# Fitting an antibody to a bacterial DUF4258 protein

A surface that mixes hydrophobic and charged groups poses a double problem: a binder must cover the nonpolar side chains while leaving nearby charges and backbone groups with suitable partners. This site on a bacterial DUF4258 domain-containing protein spreads such a mixture across strands, loops and part of a helix.

Target sequence: MTVKVHPHARERMRERGASENQVMKTVETGERFPAKFGRSGFRRNFVFDGVWRGKEYKTKQIEVYGVEEAANFIVISVVVKYF

Starting antibody Fv: VH: EVQLVESGGGLVQPGGSLRLSCAASGFTISAFPTNWVRQAPGKGLEWVGEIIRQFGLATTHYAESVKGRFTISRDDSKNSLYLQMNSLKTEDTAVYYCARDSRFSSLYKDPDLSKDPWGQGTTVTVSS VL: DIVMTQTPLSLSVTPGQPASISCKSSQSLLDPDIGNLLNWVLQKPGQSPQRLIYEVSNRDSGVPDRFSGSGSGTDFTLKISRVEAEDVGVYYCMQRLDLRTFGQGTKLEIK

Backbone model:
């Protein structure tokens, strides 16, 4: 199954500090959960140890939301949380 | 040339059961969302339910009016969907269509992926 | 369920004249990641339904450019710039944000 990223989701990744590699790893190895509107969710934590918008955080959590269609997983939303 | 063909409609008494089939050709049915939609005589379209792929498995959702009585299933070896209808009511009398419903048609420029087929329909009559 | 309301329910048009069909939803159809999830479906007399427009304004393959869709949020419109005899049938809007819901349908006839 090939992972494709919706253009709108790619734009959100840049805005929220999620790299394409992190999104791919989240889909491949993340915790699975069902999401609203028939979407599939994946969640994974990453070591961050950095500064985001002027504050220090140790962990970056990425949630990826998407759907399976035409033998692809289509990423439609990416949520990033810092701890 | 993608196609969907429904079959299995007929006359059944209230409380009875009937199984509809939807055979796909020209595409792999398990790779796409598919809906069942019905149309009562002289009425509009009513969504019945869907089957989608989620985490590699089939996931189904139903309209409230049929939940608990209807079950959508898929047989990949026959490239077909089924609608098992139980506890039928006179209100279930309708032409039943299956239709492919690609959720992201705007991402596909392939004509086969950007135009979802509907079947010809099969008629179910629930009458005493 | 998201309720879809169409107006008018019936429309009689002289060939060559424009037609306009309104569709209103009980809640916003805007998905923040994908856009407004509203389709238009046409059922010609004696035929199965077929999708005409997807995601508000995108015409399916083979649909003439005299058909156009517009709108956002809760208010959507299908316009036919010059109605032809082949356009007769029943037009449905359908939301696909949360499950699927059809409007009541608008029957288009030639006067």
């Amino acid at each position: 199954m090939t992972v494709k990223v919706h253009p709108h989701a790619r734009e959100r990744m840049r805005e929220r500090g999620a790299s394409e590699n992190q999104v791919m790893k989240t889909v491949e190895t993340g915790e699975r959960f069902p999401a609203k509107f028939g979407r599939s969710g994946f969640r994974r934590n990453f070591v961050f140890d950095g500064v985001w918008r002027g504050k220090e955080y140790k962990t970056k959590q990425i949630e990826v939301y998407g759907v399976e269609e035409a033998a692809n997983f289509i990423v439609i939303s990416v949520v990033v949380k810092y701890f | 040339e993608v196609q969907l063909v429904e079959s299995g409609g007929g006359l059944v008494q209230p409380g009875g059961s009937l199984r509809l089939s939807c055979a796909a050709s020209g595409f792999t049915i398990s790779a796409f969302p598919t809906n069942w939609v019905r149309q009562a005589p002289g009425k509009g379209l009513e969504w019945v339910g869907e089957i989608i792929r989620q985490f590699g498995l089939a996931t189904t959702h139903y309209a409230e009016s049929v939940k608990g009585r209807f079950t959508i299933s898929r047989d990949d070896s026959k490239n077909s969907l089924y609608l098992q209808m139980n506890s039928l009511k006179t209100e279930d009398t309708a032409v039943y269509y299956c239709a492919r419903d690609s959720r992201f048609s705007s991402l596909y420029k392939d004509p086969d992926l950007s135009k979802d087929p509907w079947g010809q329909g099969t008629t179910v009559t629930v009458s005493s | 369920d998201i309720v879809m309301t169409q107006t008018p329910l019936s429309l009689s048009v002289t060939p060559g004249q424009p037609a306009s069909i309104s569709c209103k939803s009980s809640q916003s159809l805007l998905d923040p990641d994908i856009g407004n999830l509203l389709n238009w479906v046409l059922q010609k007399p004696g035929q199965s339904p077929q999708r005409l427009i997807y995601e508000v304004s995108n015409r399916d393959s083979g649909v003439p450019d005299r058909f156009s869709g517009s709108g956002s949020g809760t208010d959507f419109t299908l316009k036919i710039s010059r109605v032809e005899a082949e356009d007769v049938g029943v037009y449905y809007c359908m939301q696909r944000l949360d499950l699927r819901t059809f409007g009541q349908g608008t029957k288009l006839e030639i006067k």

Heavy- and light-chain residues carry the prefixes H: and L:, and target residues have none. Numbering runs sequentially along each chain and follows no antibody scheme. All structures here are predictions, and every outcome is computed from their interfaces rather than measured.

Each design makes one replacement in the template, the best-ranked variant so far. A replacement is carried forward only if its design outperforms that template.

## CDR-H2 and the light-chain contacts

H:Q54L performs on a par with the starting template in silico. The glutamine in CDR-H2 hydrogen-bonds to the backbone of R39, whereas leucine lacks a polar side chain and rests against S40. The salt bridge from L:D33 to R39 also disappears. The new packing may offset these losses.

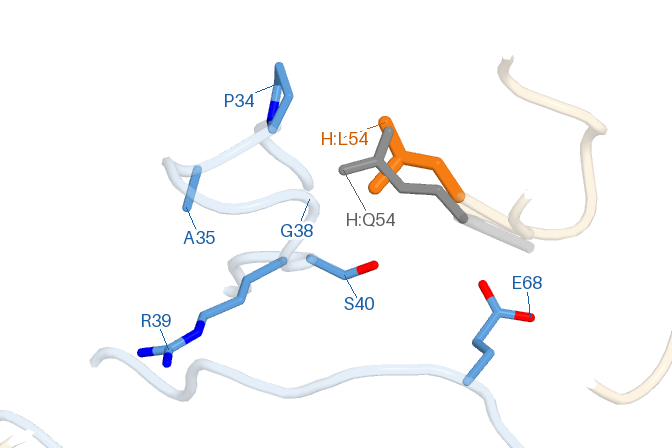
H:Q54L near R39 and S40, with the old side chain in gray, the new one in orange and target residues in blue. Dashes in these pictures mark polar contacts in a single prediction; the text goes by what most predictions agree on, which may be fewer bonds.

In CDR-L3, L:L97G leaves the ranking essentially unchanged. Leucine lies against the ring of F37, which glycine hardly reaches. Elsewhere, the L:P32 backbone gains a hydrogen bond to R12 and L:D33 loses its bridge to R39. This leucine appears dispensable.

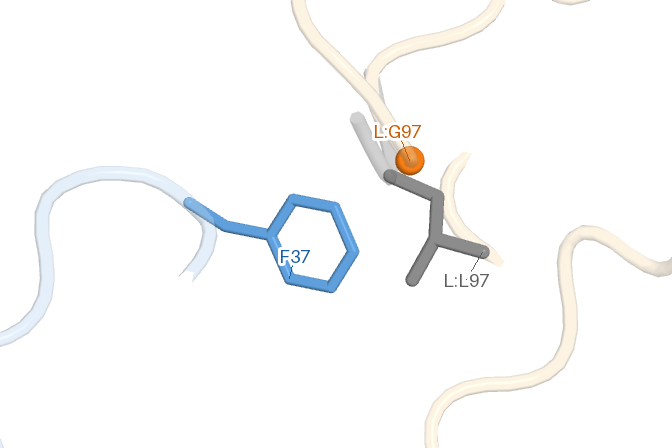
L:L97G beside target residue F37.

The L:I34S design also ties with the template. This CDR-L1 isoleucine only grazes H6, H8, R39 and I76, and serine stays at the fringe of H8 and I76, so there is probably little packing to lose.

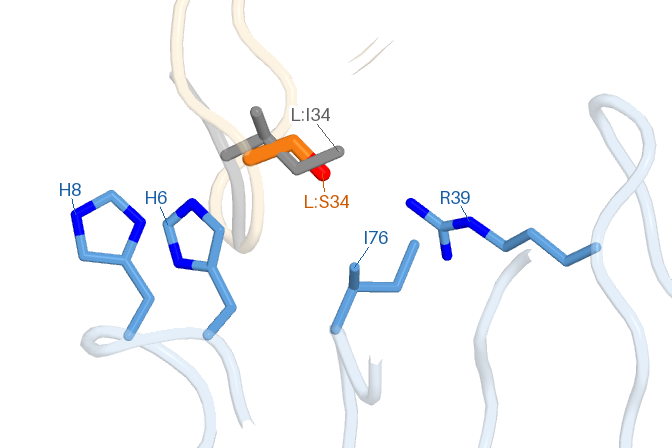
L:I34S among H6, H8, R39 and I76.

H:F55A outperforms the template in silico and is carried forward. The CDR-H2 phenylalanine contacts R32, F33, P34, S40 and F42. Alanine keeps the packing along R32 to P34, and its backbone, still bonded to E68, adds a hydrogen bond to S40. Neighboring H:Q54 now touches P34 and G38 and bonds to the A35 backbone. Removing the ring plausibly lets the loop settle closer.

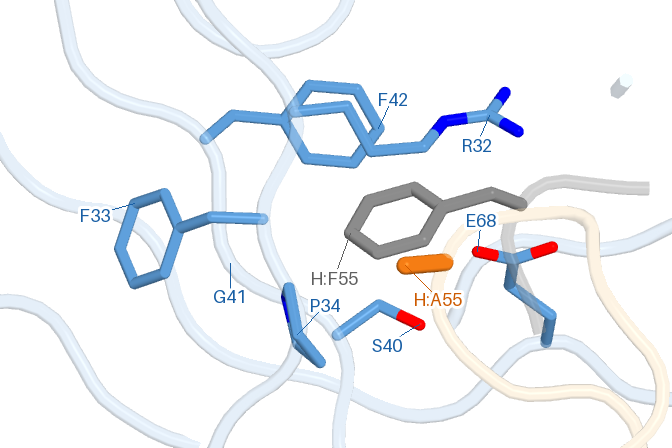
H:F55A with R32, F33, P34, S40, F42 and E68.

On this new template, L:I34L makes no appreciable difference. Isoleucine here leans on I76, while leucine reaches both I76 and H6, and H:F32 gains contact with E69. Rebranching the side chain seems to matter little.

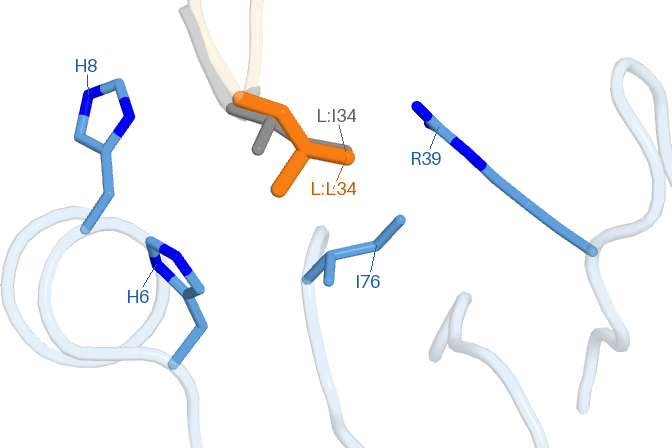
L:I34L alongside H6 and I76.

## CDR-H3 and the strand surface

H:S102E underperforms in silico. The serine in CDR-H3 hydrogen-bonds to E69, but glutamate makes only glancing contact with it. Repulsion between the two carboxylates is a likely cause.

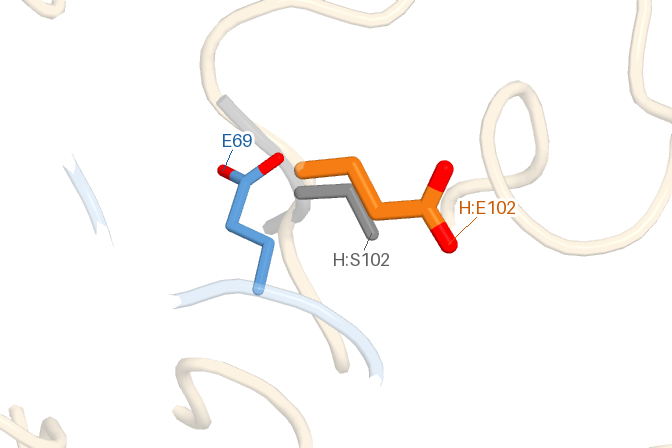
H:S102E opposite target residue E69.

At the same position, H:S102K matches the template. Lysine lies against E69 in place of the hydrogen bond, but no salt bridge appears despite the opposite charges. Serine stays.

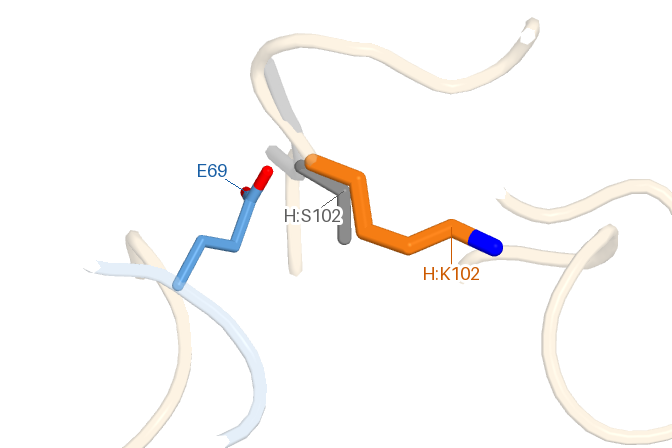
H:S102K next to E69.

The design bearing H:F104L outperforms the template in silico and replaces it. Phenylalanine covers H6 and the hydrophobic cluster of V67, I74 and I76, while leucine retains only the cluster. Contacts also form between H:F32 and E69, L:D33 and I76, and L:L97 and F37. The smaller, branched side chain may nest better among these aliphatic residues, helping other loops to seat.

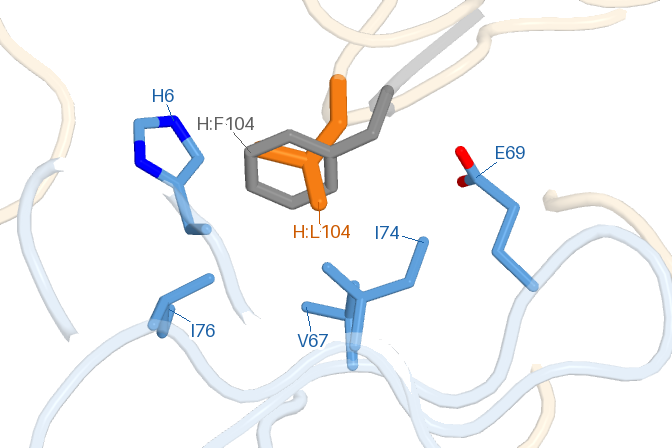
H:F104L with H6, V67, I74 and I76.

## CDR-H1 and CDR-L1

H:A31W ranks level with the template. Alanine in CDR-H1 touches A70, and their backbones share a hydrogen bond. Tryptophan preserves both interactions and spreads over M1, E68, E69 and A71. However, the H:R103 salt bridge to E69 and the L:D33 hydrogen bond to S77 are lost, perhaps cancelling the added coverage.

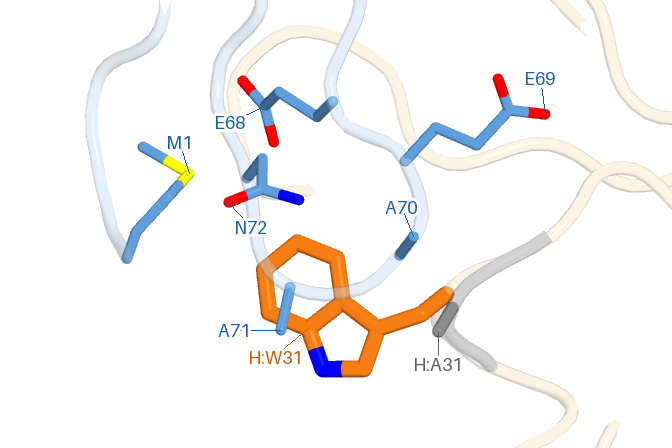
H:A31W near M1, E68, E69, A70 and A71.

With L:D31Y, the design underperforms in silico. The CDR-L1 aspartate forms a salt bridge with R39. Tyrosine instead presses against F37, R39 and I76, while L:D33 loses its contacts with I76 and S77. A bulky neutral ring seems a poor substitute for the charge pair, and it may also displace its neighbor.

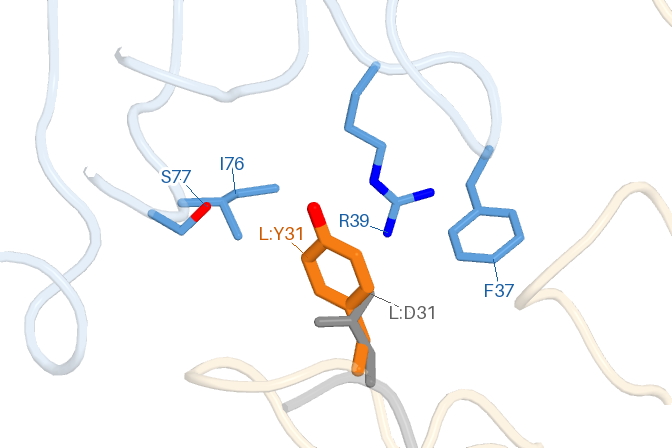
L:D31Y amid F37, R39, I76 and S77.

Back in CDR-H1, H:P33A is neutral in silico. Proline rests on E69, whereas alanine has no consistent target partner. H:R103 also loses its links to E69 and the E68 backbone, and H:Y108 leaves A70. The contacts do not explain why these losses are tolerated.

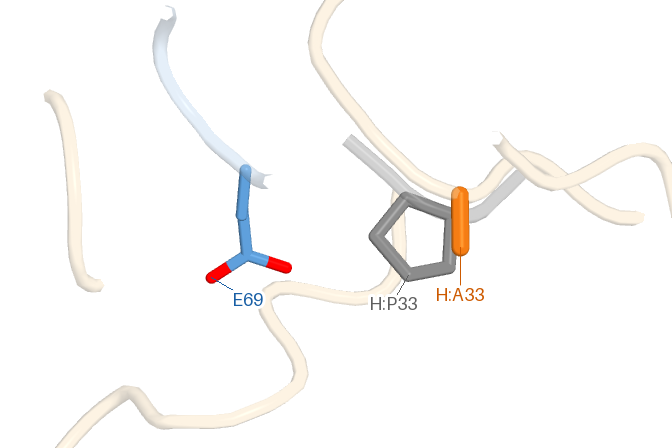
H:P33A beside E69.

## The heavy-chain loops around E68 and E69

H:A55W underperforms the template in silico. Tryptophan extends alanine's packing to S40 and F42, much as phenylalanine does, but gives up the backbone hydrogen bond to S40. H:Q54 also loses its hold on P34 and A35. Both aromatic residues thus rank below alanine, suggesting that bulk here props the loop away from its partners.

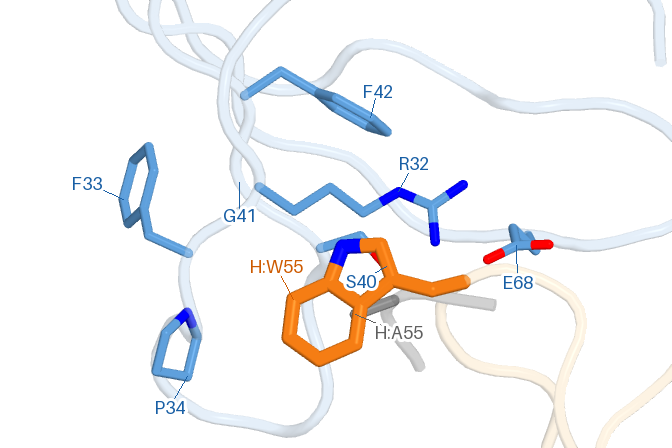
H:A55W with R32, F33, P34, S40 and F42.

The H:S102P design holds even with the template. Proline cannot supply serine's hydrogen bond and scarcely meets E69, and the bond from L:D33 to S77 disappears too. Since the serine bond can go without evident cost, the glutamate penalty more likely reflects charge.

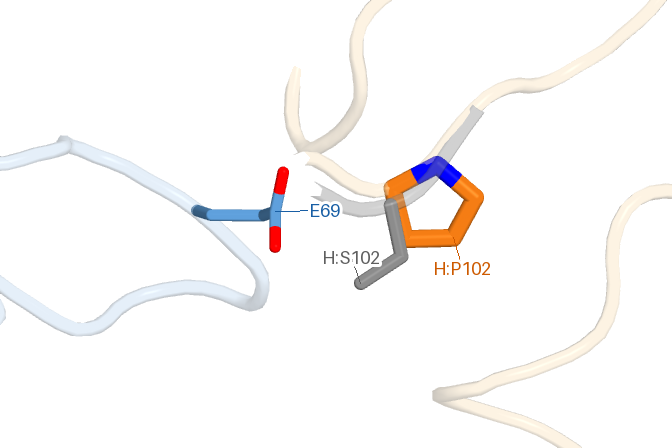
H:S102P adjacent to E69.

H:G56R brings no net change in silico. Arginine keeps glycine's backbone hydrogen bond to E68, bonds to the V27 backbone and lies along R32 and F42. These gains may be balanced by its positive charge sitting close to R32, and by contacts lost from H:A55 to R32 and P34 and from L:D33 to S77.

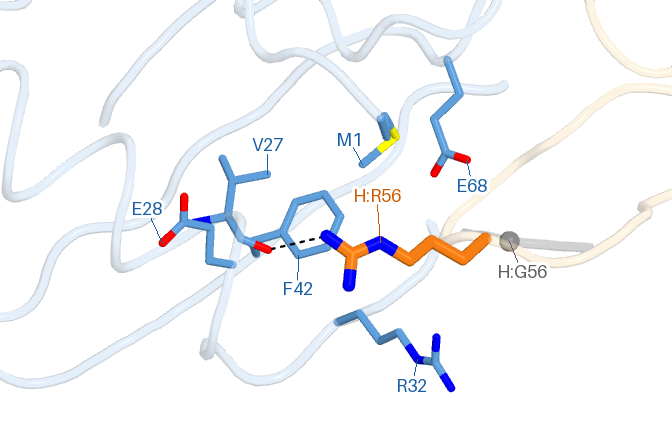
H:G56R among V27, R32, F42 and E68.

## CDR-H3 and the rim of the site

In CDR-H3, H:L107F outperforms in silico, and this design becomes the template. Leucine contacts only H6, whereas phenylalanine spans K4, H6, P7 and I74. Meanwhile, H:R103 trades its bonds to the G38 and E68 backbones, and its E69 salt bridge, for a bond to the F37 backbone. The gain plausibly comes from a broad ring covering the junction of strand and helix.

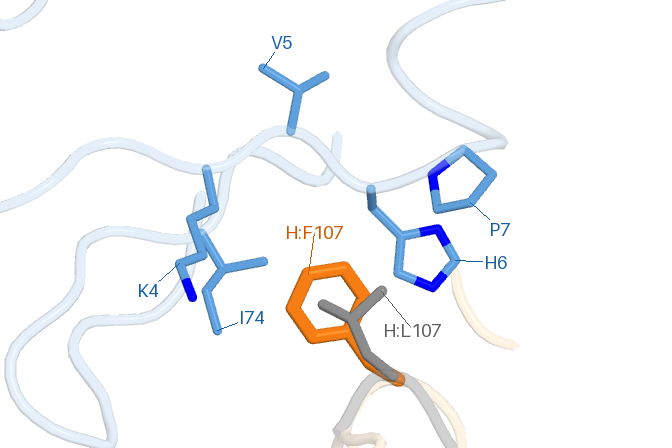
H:L107F with K4, H6, P7 and I74.

H:S102L performs comparably to this template. Leucine exchanges the hydrogen bond with E69 for packing, while the H:L104 backbone bonds to E69 and H:A31 reaches A71. The result again suggests a position tolerant of residues that bring no negative charge.

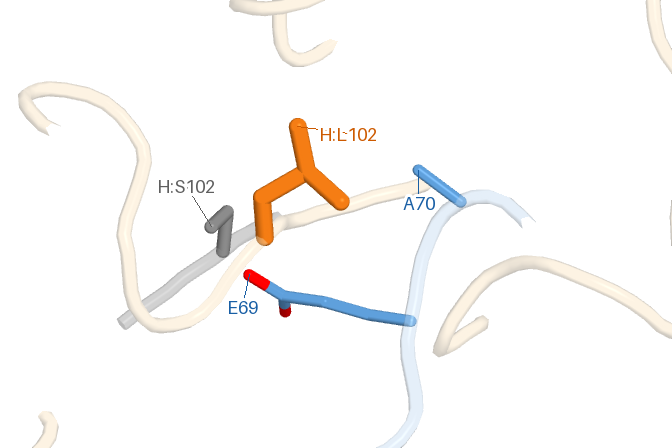
H:S102L near E69 and A70.

The CDR-H1 replacement H:F32H neither gains nor loses ground. Phenylalanine touches E69 and A70, histidine keeps only A70, and L:I34 picks up H6. A smaller, more polar ring appears adequate here.

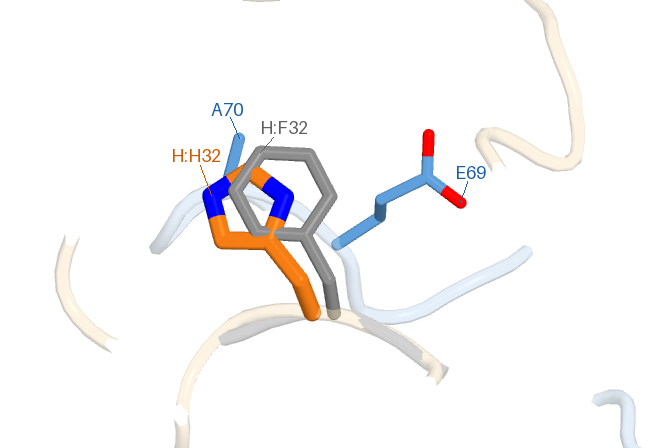
H:F32H alongside E69 and A70.

L:D33V also ranks alongside the template. Valine forfeits aspartate's salt bridge with R12, keeps the backbone hydrogen bond to H8 and extends the packing from I76 to H6, H8 and A9. H:R103 switches from F37 back to G38, E68 and E69. These new contacts may compensate for the lost charge pair.

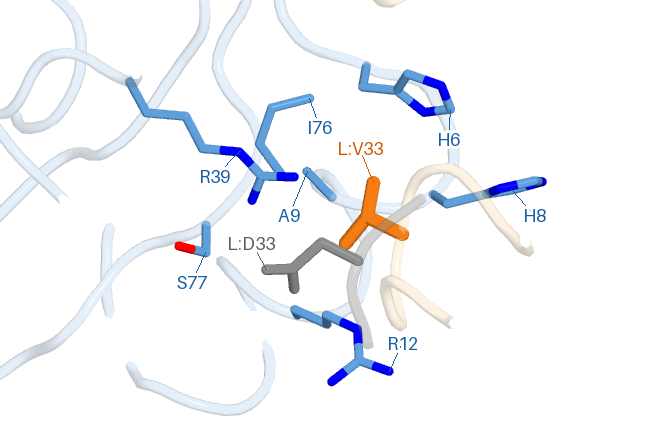
L:D33V among H6, H8, A9, R12 and I76.

## The whole interface

The best design combines H:F55A, H:F104L and H:L107F. It outperforms the starting antibody in silico by a wide margin, and its interface is predicted with confidence.

Its sequence is: VH: EVQLVESGGGLVQPGGSLRLSCAASGFTISAFPTNWVRQAPGKGLEWVGEIIRQAGLATTHYAESVKGRFTISRDDSKNSLYLQMNSLKTEDTAVYYCARDSRLSSFYKDPDLSKDPWGQGTTVTVSS VL: DIVMTQTPLSLSVTPGQPASISCKSSQSLLDPDIGNLLNWVLQKPGQSPQRLIYEVSNRDSGVPDRFSGSGSGTDFTLKISRVEAEDVGVYYCMQRLDLRTFGQGTKLEIK

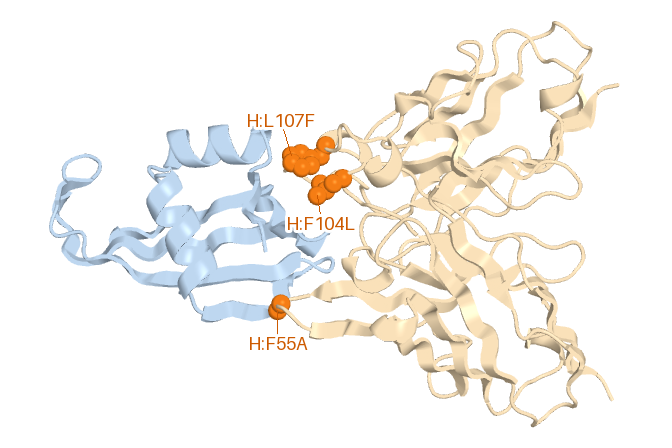
The final complex, with the target in pale blue, the binder in pale orange and side chains that differ from the start as orange spheres.

The predictions favor a binder whose side-chain sizes suit each patch. In CDR-H3, this means an aliphatic residue at H:104 against V67 and I74, and an aromatic ring at H:107 across K4, H6 and P7. In CDR-H2, it means a small residue at H:55, which appears to let the backbone bond to S40 and H:Q54 reach A35. In the light chain, they favor keeping the aspartate at L:31 paired with R39.

The modelled interface disfavors large aromatics at H:55, tyrosine at L:31 and an acidic residue at H:102 facing E69. It tolerates the individual replacements tried at H:31, H:32, H:33, H:54, H:56, L:33, L:34 and L:97, but extra contacts at these positions bring no evident gain in predicted binding.